The target is the ribonuclease P protein component from Lewinellaceae.

Target sequence: MSQRHFSTERLKSRRSIGQLFGPDGRSVAAYPLRVLYRREAGGEMPFGVRAAFVVPKKRFKSAVRRNLLKRRMLEAYRLNKAVFAGTQERCTTEQLQCHLLFMYTGKEAMPYAAIERKMRKLLVQLDGILSQG

Starting nanobody (both chains are numbered sequentially): QVKLQESGGGLVQPGGSLRLSCASSVPLSSIMFMGWYRQAPGKQRELVAGILFDIPLGYADSVKGRFTISRDDAKNTVFLQMNSLTTEDTAVYYCNAQIFRPYGLDQYWGQGTQVTVSS

This is the structural model for those sequences.
């Protein structure tokens, strides 16, 4: 299974990101991370899982530090997305789109190993939610 | 704890414009997401436009090209500029703010402002 992060796996649409903030918004958390998620049927290609990564300016004024945290989250996601294989397969088979928005909600910049551990925990939880039901 | 106050609604003719305002009791920098929702009689409340931090998000298809969301941090206010209004835009418009907590998500709603588009 490839660990590459293709451009088709990026959640880029402002409209799609906005839909994650509906009245019935769904999220799971593993400090210092939180993920909002939404699954929808149909729509135009490609079907599958798309993710975006955000670090709020409120706690991290330095763009360099925000970019470092974004890269840590992206790398942790890329190296561990195989855990999410059930959801990816379901999206492909059933023509679904799964949209994820990962947010860094921690007060301090944590090292990569801590972020990766929590990312993996979130991906296991999300796979349980999104591959079934 | 967060209070939102909408204003700017009213009666307007088709083709007209209105600008809605949502004033926040806290700095906008402390709010992760702000959005405008609307609810027409007999219909579900729907997201019209949102802004994530300082980034405007997508719009409902029915308002694309006609509505614009923006924010003014100095006034702690989010705006919805509504142009080329039609009778189908008649609804109560609600402001929503979302703030992340360590173990949850808090949502706050204003009381709403009526927009009526009628000849």

All structures here are computed, so every effect on binding is a prediction rather than a measurement.

## Trial 1: p.Pro102Asp

The binder's CDR3 Pro102 makes a backbone hydrogen bond to target Arg34. Is p.Pro102Asp predicted to bind more tightly than the incumbent, our best design so far?

Result: No, predicted binding is essentially unchanged, and the starting design stays. Asp102 only grazes target Tyr31 and Arg34, forming no salt bridge. The lost hydrogen bond seems dispensable.

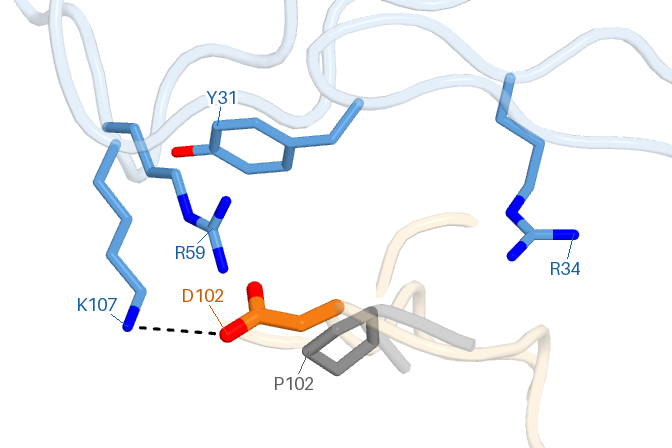
The p.Pro102Asp edit near target Tyr31, Arg34, Arg59 and Lys107, with the old side chain gray, the new one orange and target residues blue. Each close-up shows one of several predicted models, with close polar atoms joined by dashes; a bond that most other predictions lack is treated as absent in the text.

## Trial 2: p.Leu57Tyr

In the binder's CDR2, Leu57 rests against Ile17 on a target helix. Is p.Leu57Tyr a predicted improvement?

Result: No, it is a step backward. The variant cannot be placed reliably on the target. Perhaps the longer, rigid ring fits poorly against the helix.

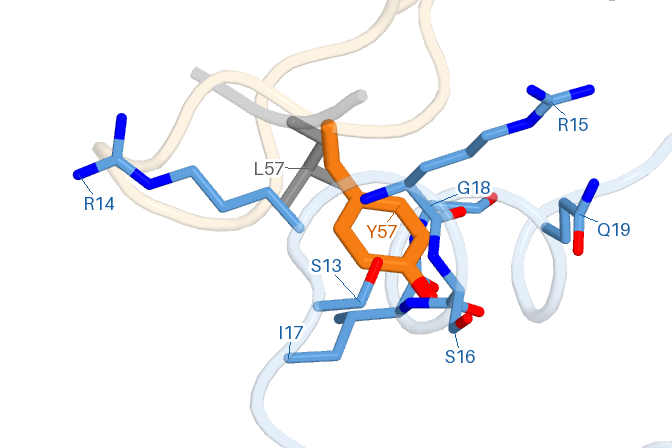
The p.Leu57Tyr variant laid onto the earlier pose, beside target Ser13 through Gln19.

## Trial 3: p.Phe33Val and p.Gly104Thr

The binder's CDR1 Phe33 lies against target Phe21, while CDR3 Gly104 brushes target Arg34. A colleague expects p.Phe33Val with p.Gly104Thr to bind more poorly. Do you agree?

Result: The prediction sides with the colleague, by a large margin. No dependable pose emerges. Losing the ring or restricting the loop could be responsible, but the pair does not tell us which.

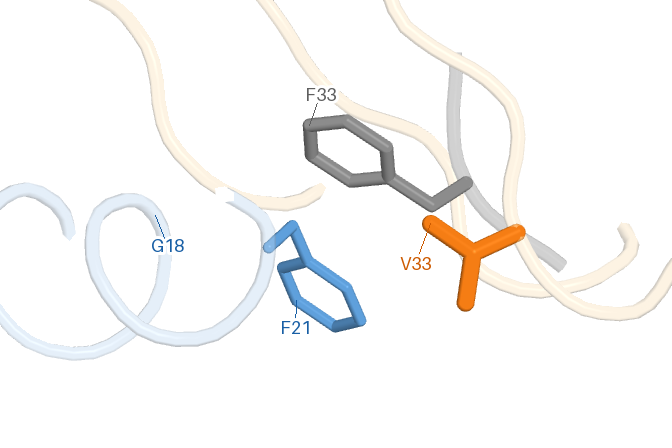
The p.Phe33Val edit with target Gly18 and Phe21.

## Trial 4: p.Tyr59Trp

The binder's CDR2 Tyr59 makes only glancing contact with target Arg15. Does p.Tyr59Trp push predicted affinity up or down?

Result: Neither, it seems, so the incumbent stays. Trp59 leans on target Arg14, and binder Met32 reaches target Met103, but these added contacts bring no evident benefit.

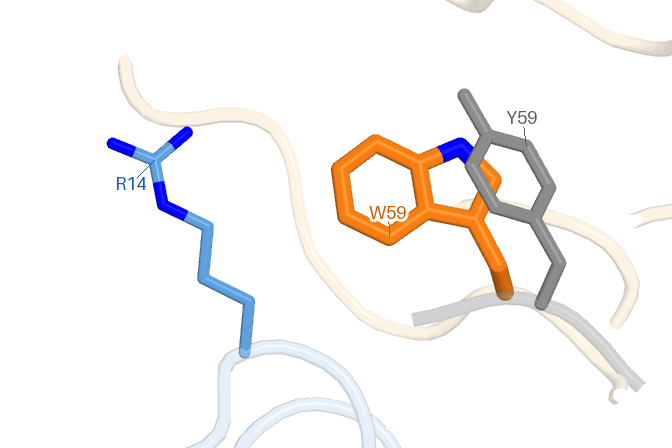
The p.Tyr59Trp edit with target Arg14.

## Trial 5: p.Phe33Leu and p.Ile55Val

Binder Phe33 sits against target Phe21, and CDR2 Ile55 has no consistent partner. True or false: p.Phe33Leu with p.Ile55Val leaves predicted binding about equal?

Result: False; the variant is predicted to bind worse, and its placement is uncertain. Losing the aromatic ring is again a plausible cause, though the second edit may contribute.

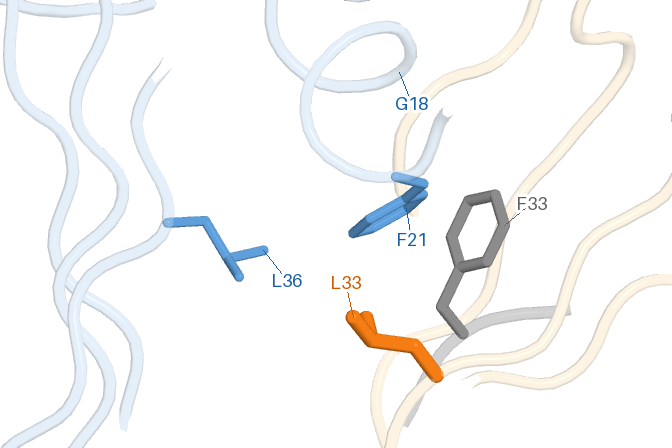
The p.Phe33Leu edit with target Gly18, Phe21 and Leu36.

## Trial 6: p.Phe100Thr

The binder's CDR3 Phe100 covers Arg34, Leu36 and Met103 on the target's strands. Does predicted binding survive p.Phe100Thr intact?

Result: Yes, intact, though with no gain to carry forward. Thr100 keeps only Arg34, while binder Met32 picks up target Met103, which may compensate for the smaller side chain.

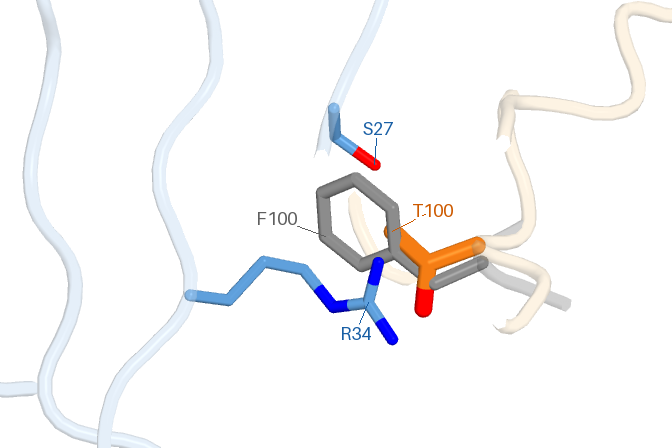
The p.Phe100Thr edit near target Ser27 and Arg34, with the old binder laid onto the new pose.

## Trial 7: p.Phe33Tyr

The edit p.Phe33Tyr adds a hydroxyl to the binder ring that meets target Phe21. Is the variant predicted to bind more tightly than the incumbent?

Result: Yes, and it becomes the incumbent. Tyr33 keeps the contact with Phe21. Binder Phe100 now reaches Phe21 too, binder Pro102 meets target Tyr31, and binder Tyr59 makes a backbone hydrogen bond to target Arg15. The hydroxyl has no evident hydrogen-bond partner on the target, so it may help by subtly reseating the binder.

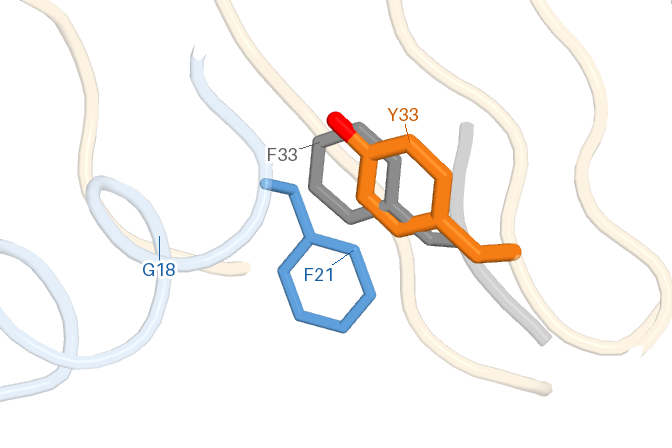
The p.Phe33Tyr edit with target Gly18 and Phe21.

## Trial 8: p.Phe100Ile

Binder Phe100 now touches target Phe21, Arg34, Leu36 and Met103. Is p.Phe100Ile a predicted improvement?

Result: No, it is on par, and Phe100 stays. Ile100 settles against target Met103 and Thr105. Binder Met32 gains target Phe21 as binder Leu57 loses it, and binder Pro102 leaves target Tyr31. With threonine also tolerated, this position apparently needs no ring.

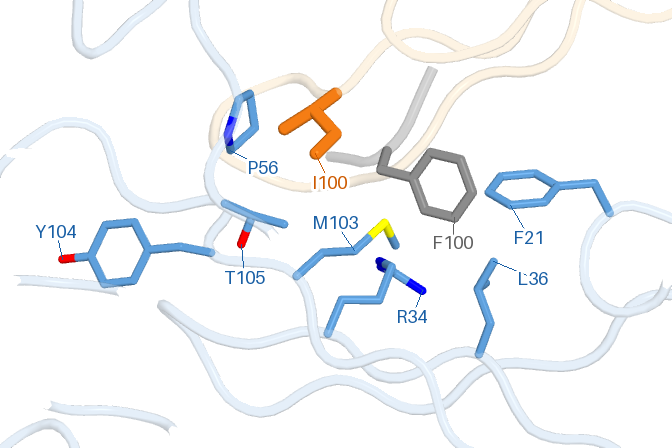
The p.Phe100Ile edit among target residues including Phe21, Arg34, Leu36, Met103 and Thr105.

## Trial 9: p.Tyr33Ile

Binder Tyr33 lies against target Phe21. Is a colleague justified in expecting p.Tyr33Ile to bind more poorly?

Result: Yes, predicted binding is weaker. Ile33 meets target Leu36 instead, and the pose shifts. CDR2 gains contacts with target Pro56, Lys58 and Met103, but loses Gly18 and its backbone hydrogen bonds to Arg14. This single edit suggests that an aromatic ring holds the binder in register on Phe21, consistent with the valine and leucine variants.

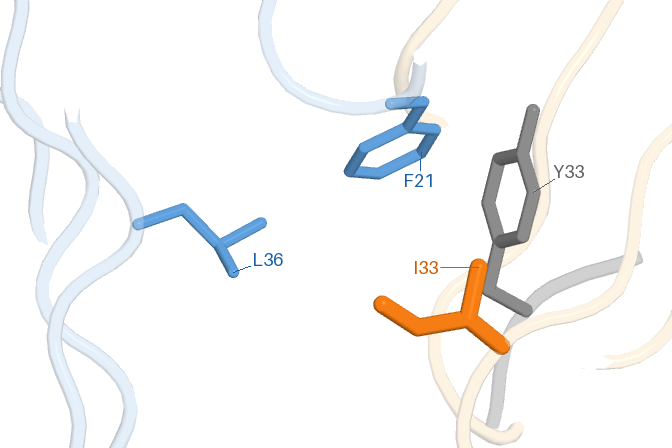
The p.Tyr33Ile edit with target Phe21 and Leu36.

## Trial 10: p.Pro102Gly

In the incumbent, binder Pro102 rests on target Tyr31. Does p.Pro102Gly move predicted affinity up or down?

Result: Down. Gly102 makes a backbone hydrogen bond to target Arg34, and binder Asp73 forms a salt bridge with target Lys58. However, the Tyr31 contact goes, as do the binder's links from Tyr59 to target Arg15 and from Phe100 to target Phe21. Since aspartate was tolerated in the starting design, glycine's flexibility may be the problem.

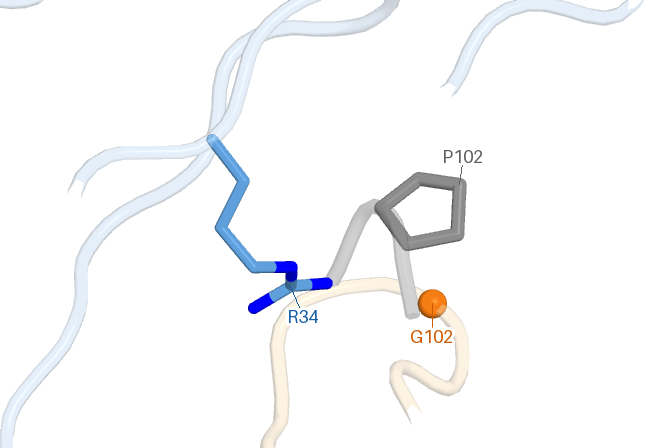
The p.Pro102Gly edit near target Arg34, with the old binder laid onto the new pose.

## Trial 11: p.Leu52His

The binder's CDR2 Leu52 now only skims target Phe21 and Leu101. True or false: p.Leu52His and the incumbent are predicted to bind about equally?

Result: False; the variant is predicted to bind far worse, with no trustworthy pose. A polar ring probably suits this hydrophobic patch badly, even where the old contact looks light.

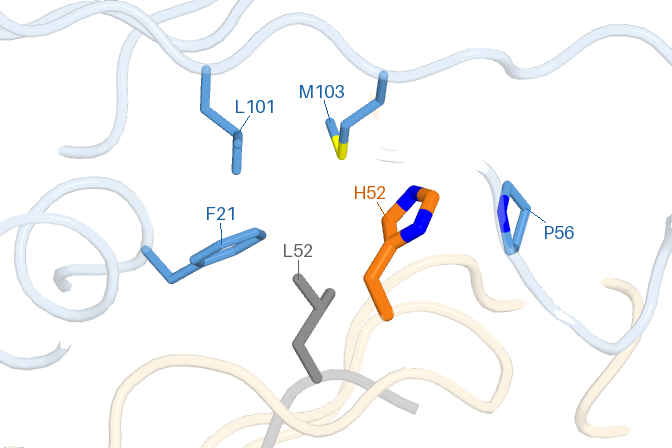
The p.Leu52His edit with target Phe21, Pro56, Leu101 and Met103.

## Trial 12: p.Phe53Gln

The binder's CDR2 Phe53 sits against Pro56 in a target loop. Does predicted binding survive p.Phe53Gln intact?

Result: Yes, and it improves greatly, making this the incumbent. Gln53 keeps Pro56, lies along target Lys57 and hydrogen-bonds to that lysine's backbone. The amide likely helps by satisfying an exposed backbone group, which a phenyl ring cannot do.

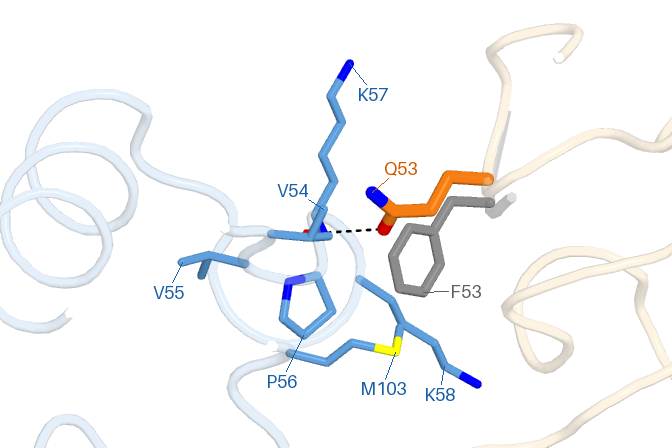
The p.Phe53Gln edit with target Val54 through Lys58 and Met103.

## Trial 13: p.Gln98Asn

The binder's CDR3 Gln98 is now in only faint contact with target Phe21. Is p.Gln98Asn predicted to bind more tightly?

Result: No, predicted binding is essentially unchanged, and Gln98 stays. Asn98 nestles against Phe21, and binder Leu47 engages target Arg15. Meanwhile, binder Tyr37 loses its hydrogen bond to the Phe21 backbone, and binder Leu57 trades target Gly18 and Phe21 for Arg14. Gains and losses seem to cancel.

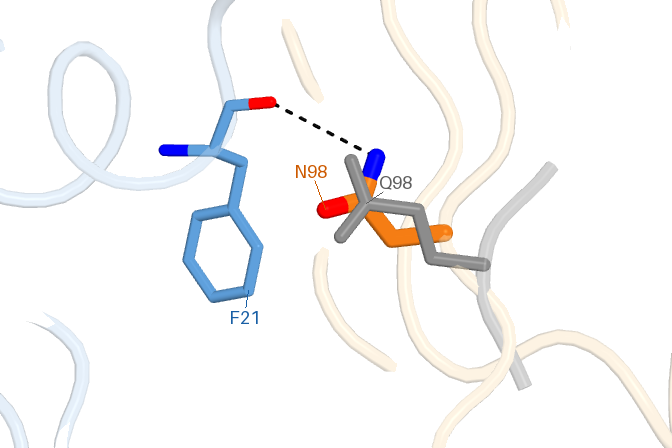
The p.Gln98Asn edit with target Phe21.

## Trial 14: p.Ile55Gly

Binder Ile55 has come to rest against target Arg14. Is p.Ile55Gly a predicted improvement?

Result: No, it is a large step backward. Gly55 hardly reaches Arg14, binder Gly58 loses its backbone hydrogen bond to that arginine, and binder Gln53 leaves target Pro56. New contacts from binder Gln98 to target Phe21 and binder Trp109 to target Pro23 do not compensate. Removing the side chain probably loosens CDR2.

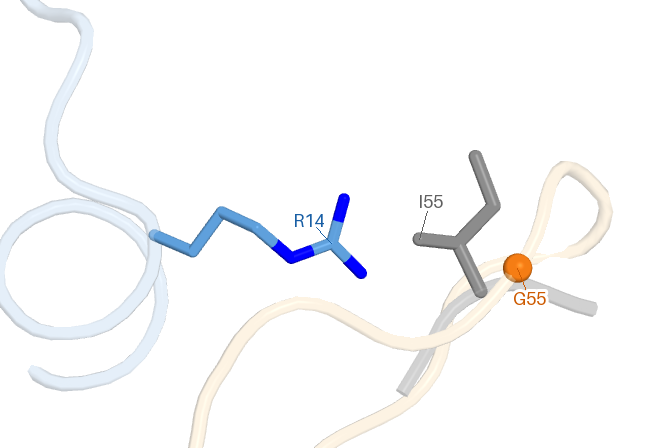
The p.Ile55Gly edit with target Arg14.

## Trial 15: p.Pro56Arg and p.Gln107Lys

The binder's CDR2 Pro56 makes a backbone hydrogen bond to target Arg14, while its CDR3 Gln107 has no steady partner. A colleague expects p.Pro56Arg with p.Gln107Lys to bind more poorly. What do you think?

Result: The variant is predicted to bind more strongly, and both edits enter the incumbent. Arg56 preserves the backbone bond, the new Lys107 brushes target Gly25, and binder Phe100 gains target Thr105. These modest changes do not clearly explain the gain, and neither edit can be credited alone.

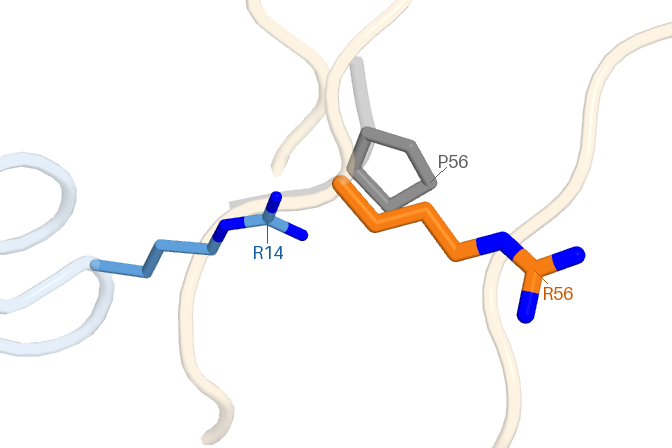
The p.Pro56Arg edit with target Arg14.

## Trial 16: p.Tyr103Ser and p.Leu105Ile

In the binder's CDR3, Tyr103 lies against target Tyr31 and Leu105 against target Arg34. Do p.Tyr103Ser and p.Leu105Ile together send predicted affinity up or down?

Result: Down, so neither is kept. Ile105 retains Arg34, but Ser103 leaves Tyr31 and only grazes Arg34. Binder Tyr37 also loses target Gly22, and binder Phe100 loses target Thr105. The missing aromatic contact is a plausible cause, although the edits were not tried separately.

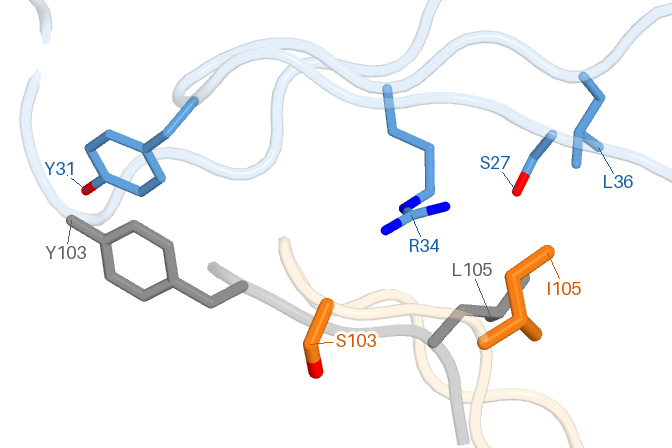
The p.Tyr103Ser and p.Leu105Ile edits with target Ser27, Tyr31, Arg34 and Leu36.

## The final design

The best design carries p.Phe33Tyr, p.Phe53Gln, p.Pro56Arg and p.Gln107Lys. It is predicted to bind far better than the starting nanobody, through a confidently modelled interface.

Final sequence: QVKLQESGGGLVQPGGSLRLSCASSVPLSSIMYMGWYRQAPGKQRELVAGILQDIRLGYADSVKGRFTISRDDAKNTVFLQMNSLTTEDTAVYYCNAQIFRPYGLDKYWGQGTQVTVSS

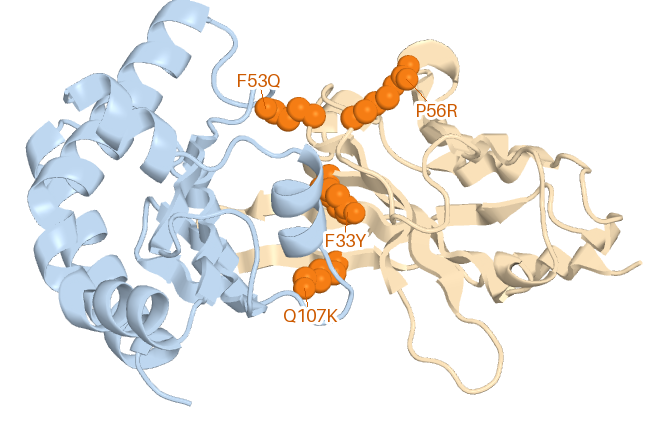
The whole final complex, with the target pale blue, the binder pale orange and side chains that differ from the start as orange spheres.

## What this target wants

The predictions favor surrounding target Phe21 with an aromatic residue at binder position 33, preferably tyrosine, and leucines at 52 and 57. Binder Tyr37 adds a hydrogen bond to the Phe21 backbone.

At the target's Pro56 and Lys57 loop, they favor a side chain that can both pack and hydrogen-bond to backbone, as binder Gln53 does, with binder Asp54 pairing with Lys57. Along target Arg14 and Arg15, the model keeps packing from binder Ile55, backbone hydrogen bonds from positions 56, 58 and 59, and a salt bridge from Asp61. Binder Arg56 and Lys107 are supported only as a pair.

In CDR3, the predictions favor keeping Pro102 and Tyr103 against target Tyr31, and Leu105 against target Arg34. Binder positions 59, 98 and 100 tolerate the substitutions tried. The changes to avoid are an aliphatic residue at 33, histidine at 52, tyrosine at 57, glycine at 55 or 102, and serine at 103 combined with isoleucine at 105.